# Minibinder replacements against Simkania peptide deformylase

The starting design was a helical, 79-residue minibinder that lay across peptide deformylase from Simkania and ended in a loop against the enzyme's surface. All structures and binding effects described here were computed, and none was measured.

Target sequence: MLRDLTYYGNPVLRKKCQQIEEITDEIRRLGQDLMETVLAMDGAGLSAPQVGELHRIFVIRYANGQDSEGWPIICPPCVFINPILSNPSIEMITHGEGCMSIPGIYEKVTRPRTIEVEYMDLEGKMHKEIATDWRARAIMHENDHLNGVLNIDRIHPNRKKKIEGALREIKKQYN

Starting design: MTKKELKELLKKAKSDEELAEILLNFMPRPYRIFLSSLSDEEKRKVLLDYAKNYSEEIKEEGVEEFVDWMVSNFGYSIF

Backbone model:
């Protein structure tokens, strides 16, 4: 089922999510709703707090190969349950980031180039990988949501000042 | 549009405003809805900030690598 998004100013985005102890029918439904919602919104990833839920689960869009016109062949999003991040690279990379819960904001964020992640999928299978570049950034961004952290918390203070008006407008419009 | 066509459009963009217009077509739905609700002046300010970040990324990486990032990895970087 498509879910309504929570937006900047909603307290849920600042709360710490709870560990998922068992993949219940509720958790399977949430995972499916996140997958359907991220696709419907044309987003790159979506975390449970962004649909008002406080469980440690997010999804990231996935593609396998390219079509004849060079566009990614869309696959079901990857589901990350109880992700544990470790061993961030010393090498950092600065890249623009937006958040679907903060529409209209796109700001530079510095993050490790690589990260190790261990996670469970909706079938209960454990995965471990070293993610890099875009995938690493996506994983770290969504994992931040599970801890009540927004990408605007990680931008330069001067940029934070400059976007305060835009943030007030988002808060006014959606809350 | 094809990936090649997007690369040519981005190479031809002469200003942050032109870049923003191209990239608006690839923004997630929440961004497009939000921007449509703003006054013309506020929409322009938001789009200029957005475009500046993308133009800096293109300058640092080049159009080819930027488009590859954006296309192959859902390169909106909007999560």
């Amino acid at each position: 089922m498509l879910r309504d998004l929570t937006y900047y100013g909603n307290p849920v985005l600042r709360k710490k999510c709870q560990q998922i102890e068992e993949i219940t029918d509720e958790i399977r439904r949430l995972g499916q709703d996140l997958m359907e919602t991220v696709l419907a919104m044309d987003g790159a990833g979506l975390s449970a707090p962004q649909v008002g839920e406080l469980h440690r689960i997010f999804v990231i869009r996935y593609a396998n190969g390219q079509d004849s016109e060079g566009w990614p062949i869309i696959c079901p999003p990857c589901v990350f349950i109880n992700p544990i991040l470790s061993n961030p690279s010393i090498e950092m990379i600065t890249h623009g980031e937006g958040c679907m819960s903060i529409p209209g904001i796109y700001e530079k964020v510095t993050r490790p180039r690589t990260i190790e992640v261990e996670y469970m999928d909706l079938e209960g299978k454990m995965h471990k990988e070293i993610a890099t570049d875009w995938r690493a950034r996506a994983i770290m961004h969504e994992n931040d949501h599970l801890n009540g952290v927004l990408n605007i918390d990680r931008i330069h203070p001067n940029r934070k000042k400059k976007i305060e008006g835009a943030l007030r407008e988002i808060k006014k419009q959606y809350n | 549009m094809t990936k090649k066509e997007l690369k040519e459009l981005l190479k031809k963009a002469k200003s942050d405003e032109e870049l923003a217009e191209i990239l608006l077509n690839f923004m997630p739905r929440p961004y497009r809805i939000f921007l449509s609700s703003l006054s013309d002046e506020e929409k322009r300010k938001v789009l200029l900030d957005y475009a500046k970040n993308y133009s800096e990324e293109i300058k640092e990486e080049g159009v080819e690598e930027f488009v590859d990032w954006m296309v192959s990895n859902f390169g909106y970087s909007i999560f």

The binder's N-terminal end sat by target Trp71, helix 3 by the target's Cys99–Ile105 loop, helix 4 along target Tyr106 and His95, and helix 5 against target Trp134. Its terminal Phe79 nestled among target Ala44, Glu97, Trp134, Arg137, Ala138 and His141. Each mutant was made from, and compared with, the best design so far, called the parent.

## 1. L6V+F34A

Binder Leu6 rested on target Trp71, while Phe34, in helix 3, lay against target Pro103, Gly104, Ile170, Gln173 and Tyr174. The mutant came out far behind in the prediction and had no reliable pose. Both replacements shrank hydrophobic side chains, so lost packing was a plausible cause.

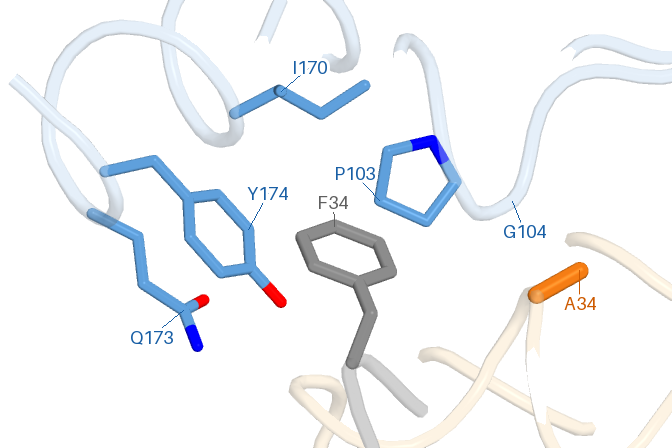
F34A beside target Pro103, Gly104, Ile170, Gln173 and Tyr174, with the old side chain gray, the new one orange and target residues blue. The close-ups each come from a single predicted structure, whose polar contacts are dashed; the text follows the consensus of the predictions, so the two can differ.

## 2. F34W+W69Y+F74A

Binder Phe34 covered the patch around target Pro103, Trp69 hydrogen-bonded to target His95 and touched Trp134, and Phe74 contacted a surface including target Arg61, Pro72 and Ile74. Together the replacements were predicted to be very damaging. With three aromatic residues changed and no dependable complex, the cause could not be assigned.

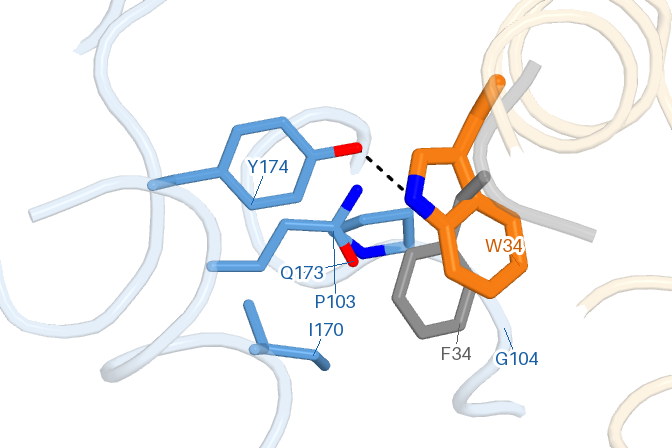
F34W with target Pro103, Gly104, Ile170, Gln173 and Tyr174.

## 3. V46I+E57D

In helix 4, binder Val46 touched target Gly104, and Glu57 hydrogen-bonded to target His95, Tyr106 and the Gly96 backbone. This pair was expected to reduce affinity sharply, and no convincing placement emerged. Isoleucine might have crowded the target loop, or aspartate fallen short of its partners.

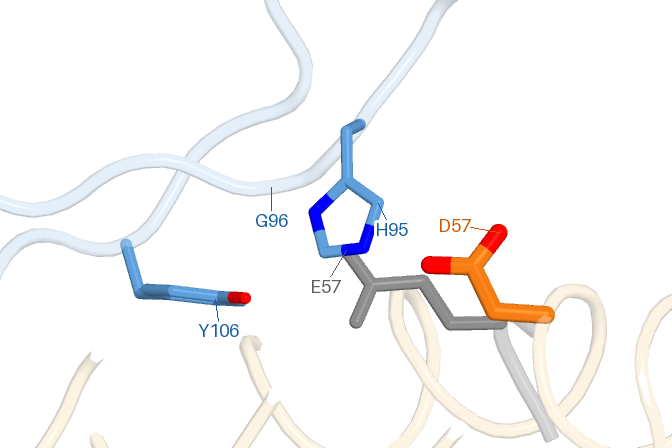
E57D with target His95, Gly96 and Tyr106.

## 4. R29H+E56A+S77L

Binder Arg29 and Ser77 made backbone hydrogen bonds to target Met41 and Gly98, respectively, and Glu56 formed a salt bridge with target Lys108. The mutant was a much poorer predicted binder, with an uncertain pose. Alanine could not keep the salt bridge, and leucine may have been too bulky for the terminal loop.

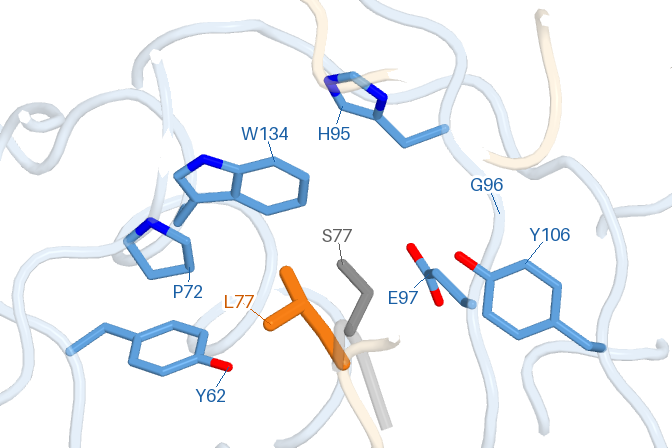
S77L near target His95, Gly96, Glu97 and Trp134.

## 5. N53A+Y54F

Binder Asn53 and Tyr54, in helix 4, both leaned on target Tyr106, and Asn53 also hydrogen-bonded to its backbone. The mutant came out ahead in the prediction and became the parent.

Ala53 and Phe54 still met target Tyr106, although the Asn53 hydrogen bond was gone, as were binder Glu57's bond to target His95 and binder Ile78's contact with target Met100. A less polar surface may have suited the tyrosine ring, since buried polar groups must give up water.

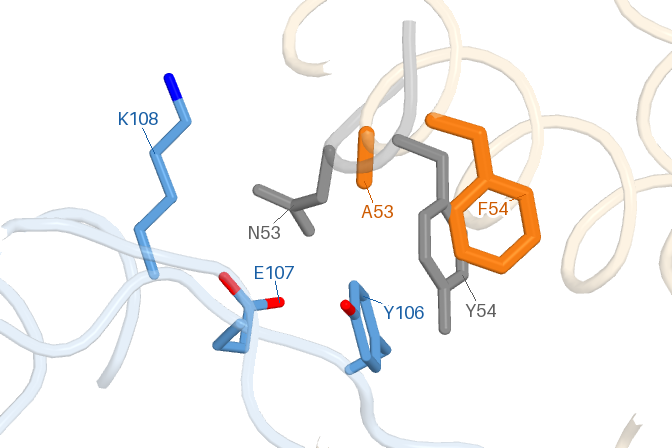
N53A+Y54F beside target Tyr106, Glu107 and Lys108.

## 6. R32N+E57S

Binder Arg32 paired with target Asp42, while Glu57 hydrogen-bonded to target Tyr106 and the Gly96 backbone. A far weaker binder was expected, and the complex could not be modelled with confidence. The shorter, neutral side chains probably could not maintain those polar links.

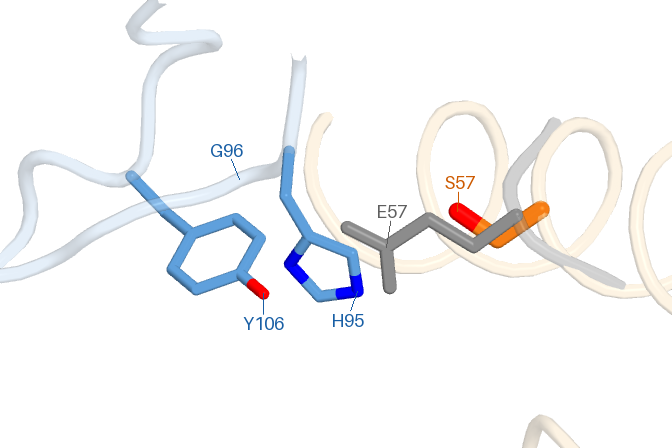
E57S with target His95, Gly96 and Tyr106.

## 7. P30V+Y31M

In helix 3, binder Pro30 fitted against target Leu5, Met41 and Met100, and Tyr31 hydrogen-bonded to the backbone of target Cys99, Ile102 and Ile105. The replacements were predicted to be severely damaging, leaving no trustworthy pose. Methionine lacks tyrosine's hydroxyl, and losing proline may also have loosened the start of the helix.

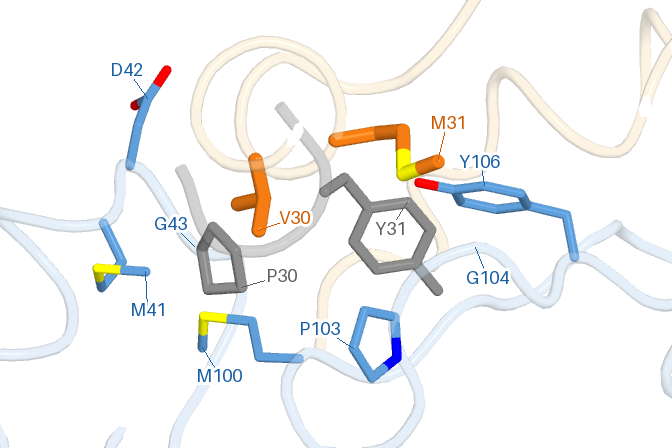
P30V+Y31M near target Met41, Met100, Pro103 and Gly104.

## 8. E57D+S72D

Binder Glu57 bonded to target Gly96 and Tyr106, whereas Ser72, in helix 5, only grazed target Gln66. The pair was predicted to be tolerated, with no clear gain, so the parent stayed.

Asp57 instead formed a salt bridge with target Lys108, Asp72 hydrogen-bonded to target Gln66, and binder Phe79 gained a backbone bond to target Gln50. These links may have offset the lost ones. The result cast suspicion on V46I in mutant 3, though the parent and accompanying replacement differed.

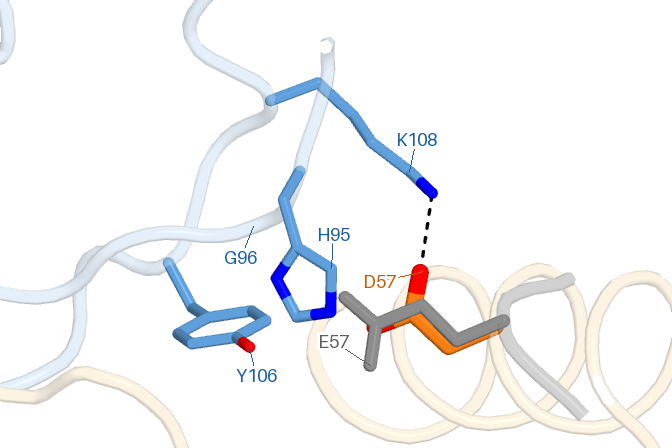
E57D with target His95, Gly96, Tyr106 and Lys108.

## 9. R29F+R32A+W69Y

Binder Arg29 lay on target Met41, Arg32 paired with target Asp42, and Trp69 rested on target His95 and Trp134. The mutant fell far behind in the prediction and lacked a credible pose. As in mutant 6, Arg32 was removed, suggesting that its salt bridge mattered, although neither mutant isolated it.

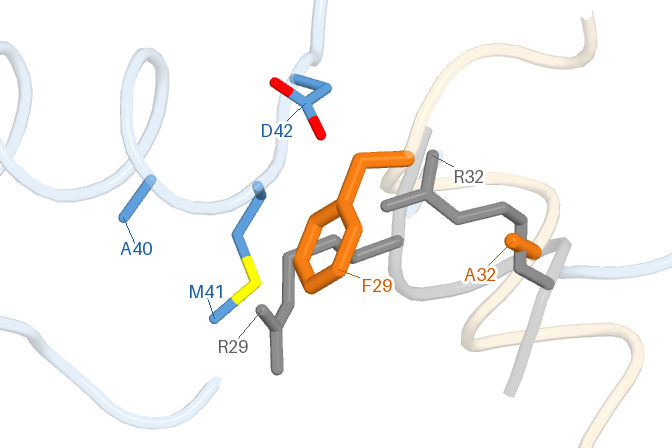
R29F+R32A beside target Ala40, Met41 and Asp42.

## 10. S37V+Y50F+I78Y

Binder Ser37 hydrogen-bonded to target Gln173, and Tyr50 to the target Gly104 backbone. Ile78, in the terminal loop, bonded to target Ala44 through its backbone and touched target Gly98, Cys99 and Tyr106. The combination was expected to reduce affinity greatly, and its placement was unreliable. Two hydroxyls were lost, and a tyrosine at 78 may have overfilled its space.

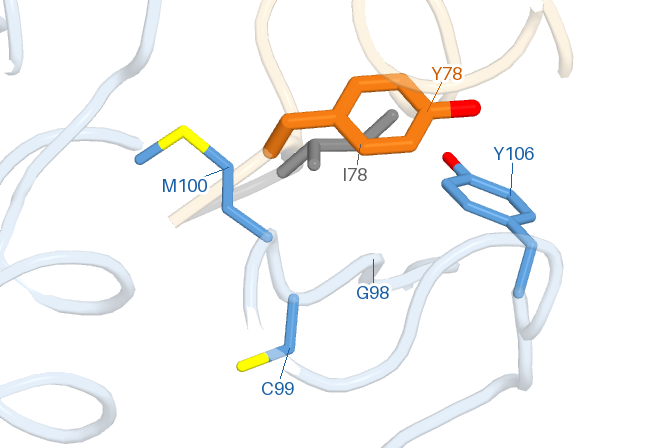
I78Y among target Gly98, Cys99, Met100 and Tyr106.

## 11. S37D+E61H+S77A

Binder Ser37 and Glu61 hydrogen-bonded to target Gln173 and His95, respectively, while Ser77 touched target Glu97 and made a backbone bond to Gly98. The replacements were predicted to be advantageous, and all three were carried forward.

Asp37 only brushed target Gln173, His61 settled against target His95, and Ala77 kept the backbone bond. Binder Glu57 regained its bond to target His95, and binder Lys3 and Leu6 picked up contact with target Trp71. Better packing around His95 may have helped, but no replacement could be credited alone.

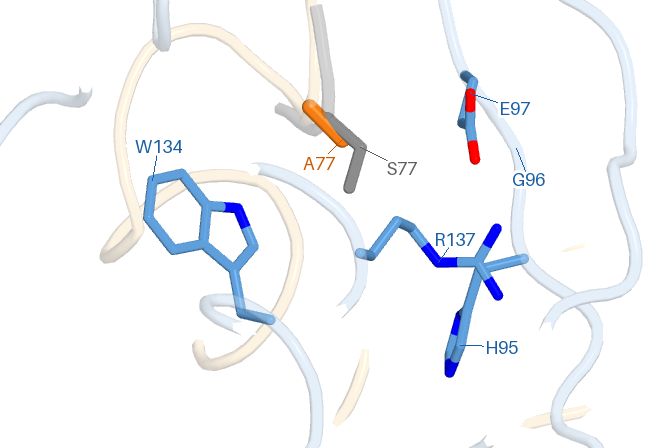
S77A near target His95, Gly96, Glu97, Trp134 and Arg137.

## 12. E42R+Y50M+W69Y

Binder Glu42, in helix 4, had no persistent target partner. Tyr50 bonded to the target Gly104 backbone, and Trp69 bonded to target His95 and touched Asp133 and Trp134. The mutant was expected to be a stronger binder and became the parent.

Arg42 formed a salt bridge with target Glu169, Met50 spread over target Gly104 and Tyr106, and Tyr69 lay on target His95 and Trp134, with a backbone hydrogen bond to the latter. The charge reversal plausibly helped by complementing the target's glutamate. W69Y was evidently acceptable here, pointing toward the other replacements in mutants 2 and 9.

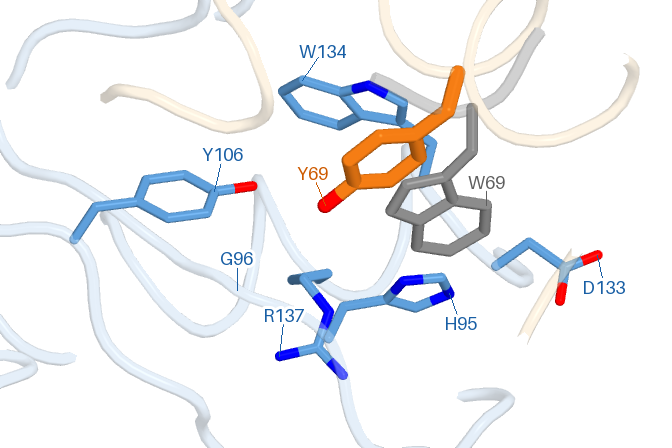
W69Y near target His95, Asp133, Trp134 and Arg137.

## 13. S15T+F34W+V71L

Binder Ser15 made no lasting target contact, Phe34 bridged target Pro103 and the helix bearing Ile170 and Tyr174, and Val71 touched target Trp71. The result was a far poorer predicted binder.

Trp34 left that target helix for the Gly98–Ile105 loop, bonding to the Cys99 backbone. Neither Thr15 nor Leu71 held a contact, and binder Pro28 and Arg29 lost interactions with target Met41–Gly43. The larger ring probably displaced helix 3, consistent with mutant 2.

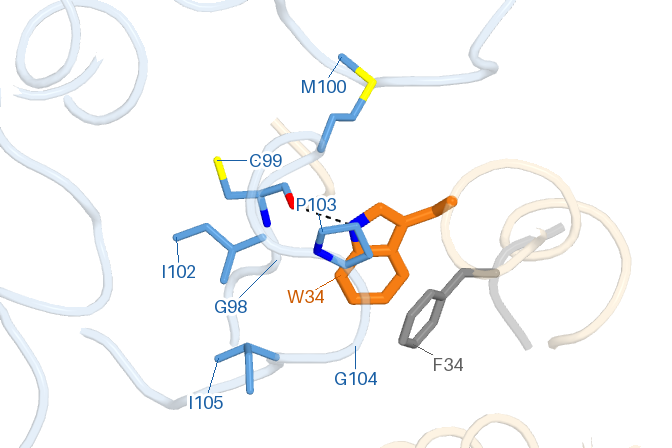
F34W with target Gly98, Cys99, Met100, Pro103, Gly104 and Ile105.

## 14. V71L+N73G+F74A

Binder Val71 touched target Trp71, Asn73 met target Trp134, and Phe74 lay on target Arg61, Pro72 and Ile74. The mutant came out about level in the prediction and was not kept.

Leu71 retained the contact with target Trp71, Gly73 skimmed target Ala63 and Pro72, and Ala74 moved onto target Trp134. This segment seemed able to rearrange, leaving F34W the likeliest problem in mutants 2 and 13.

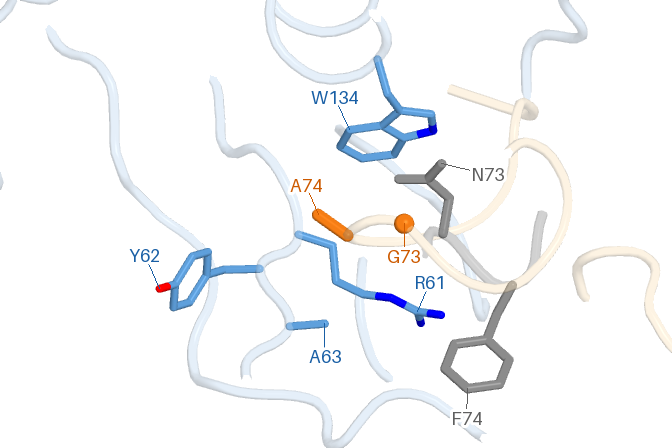
N73G+F74A near target Arg61, Tyr62, Ala63 and Trp134.

## 15. L9E+D49N+Y76S

Binder Leu9 and Asp49 had no steady partners on the target, while Tyr76 lay against target Tyr106 with a backbone hydrogen bond. Predicted affinity was essentially unchanged, and the parent stood.

Glu9 and Asn49 remained unengaged, and Ser76 scarcely reached target Gly96. Binder Pro28 and Ile78 also shed some packing. The contacts did not explain why these losses cost so little.

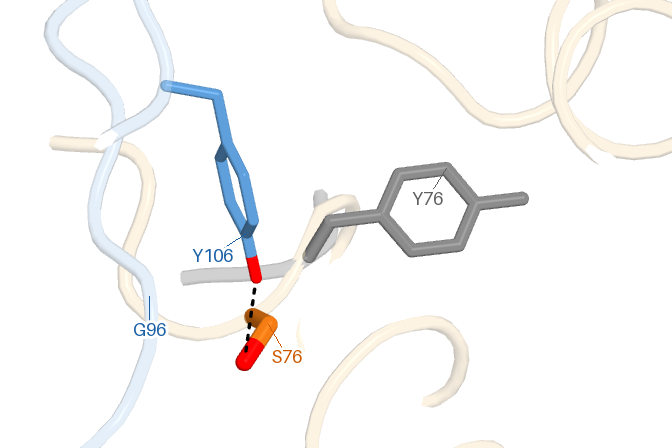
Y76S beside target Gly96 and Tyr106.

## The final design and what the target favors

The best design was mutant 12, carrying S37D+E42R+Y50M+N53A+Y54F+E61H+W69Y+S77A. It came out far ahead of the start in the prediction, with a confidently modelled interface.

Final design: MTKKELKELLKKAKSDEELAEILLNFMPRPYRIFLSDLSDERKRKVLLDMAKAFSEEIKEHGVEEFVDYMVSNFGYAIF

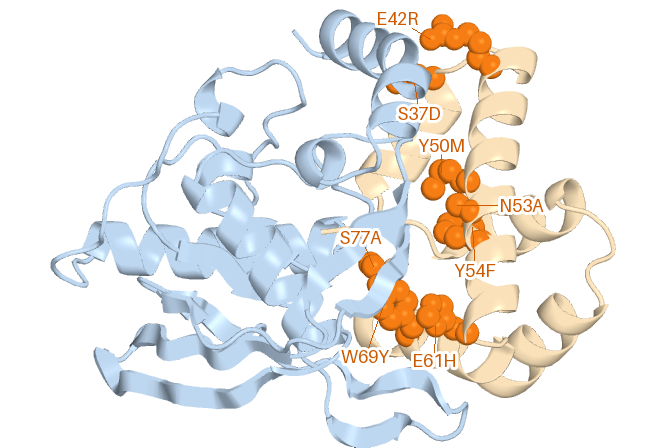
The final complex, with the target pale blue, the binder pale orange and side chains differing from the start shown as orange spheres.

Since replacements were always combined, preferences at single positions remained inferences. The predictions favored keeping helix 3 intact: Pro30 against target Met41 and Met100, Tyr31 bonding to the target loop backbone, Arg32 opposite target Asp42, and phenylalanine at 34 between target Pro103 and Tyr174.

Along helix 4, they favored nonpolar residues at 50, 53 and 54 around target Tyr106, a positive charge at 42 facing target Glu169, an acid at 57, and histidine at 61 beside target His95. Either tyrosine or tryptophan at 69 could cover target Trp134. The terminal loop did best with a small residue at 77 and isoleucine at 78, its backbone bonded to target Ala44, Gly98 and Met100. Phe79 made extensive contacts but was never varied.

Binder positions 71–74 and 76 appeared more forgiving. The predictions argued against resizing Phe34, removing Arg32, replacing the Pro30–Tyr31 pair, or adding bulk at 46, 77 or 78.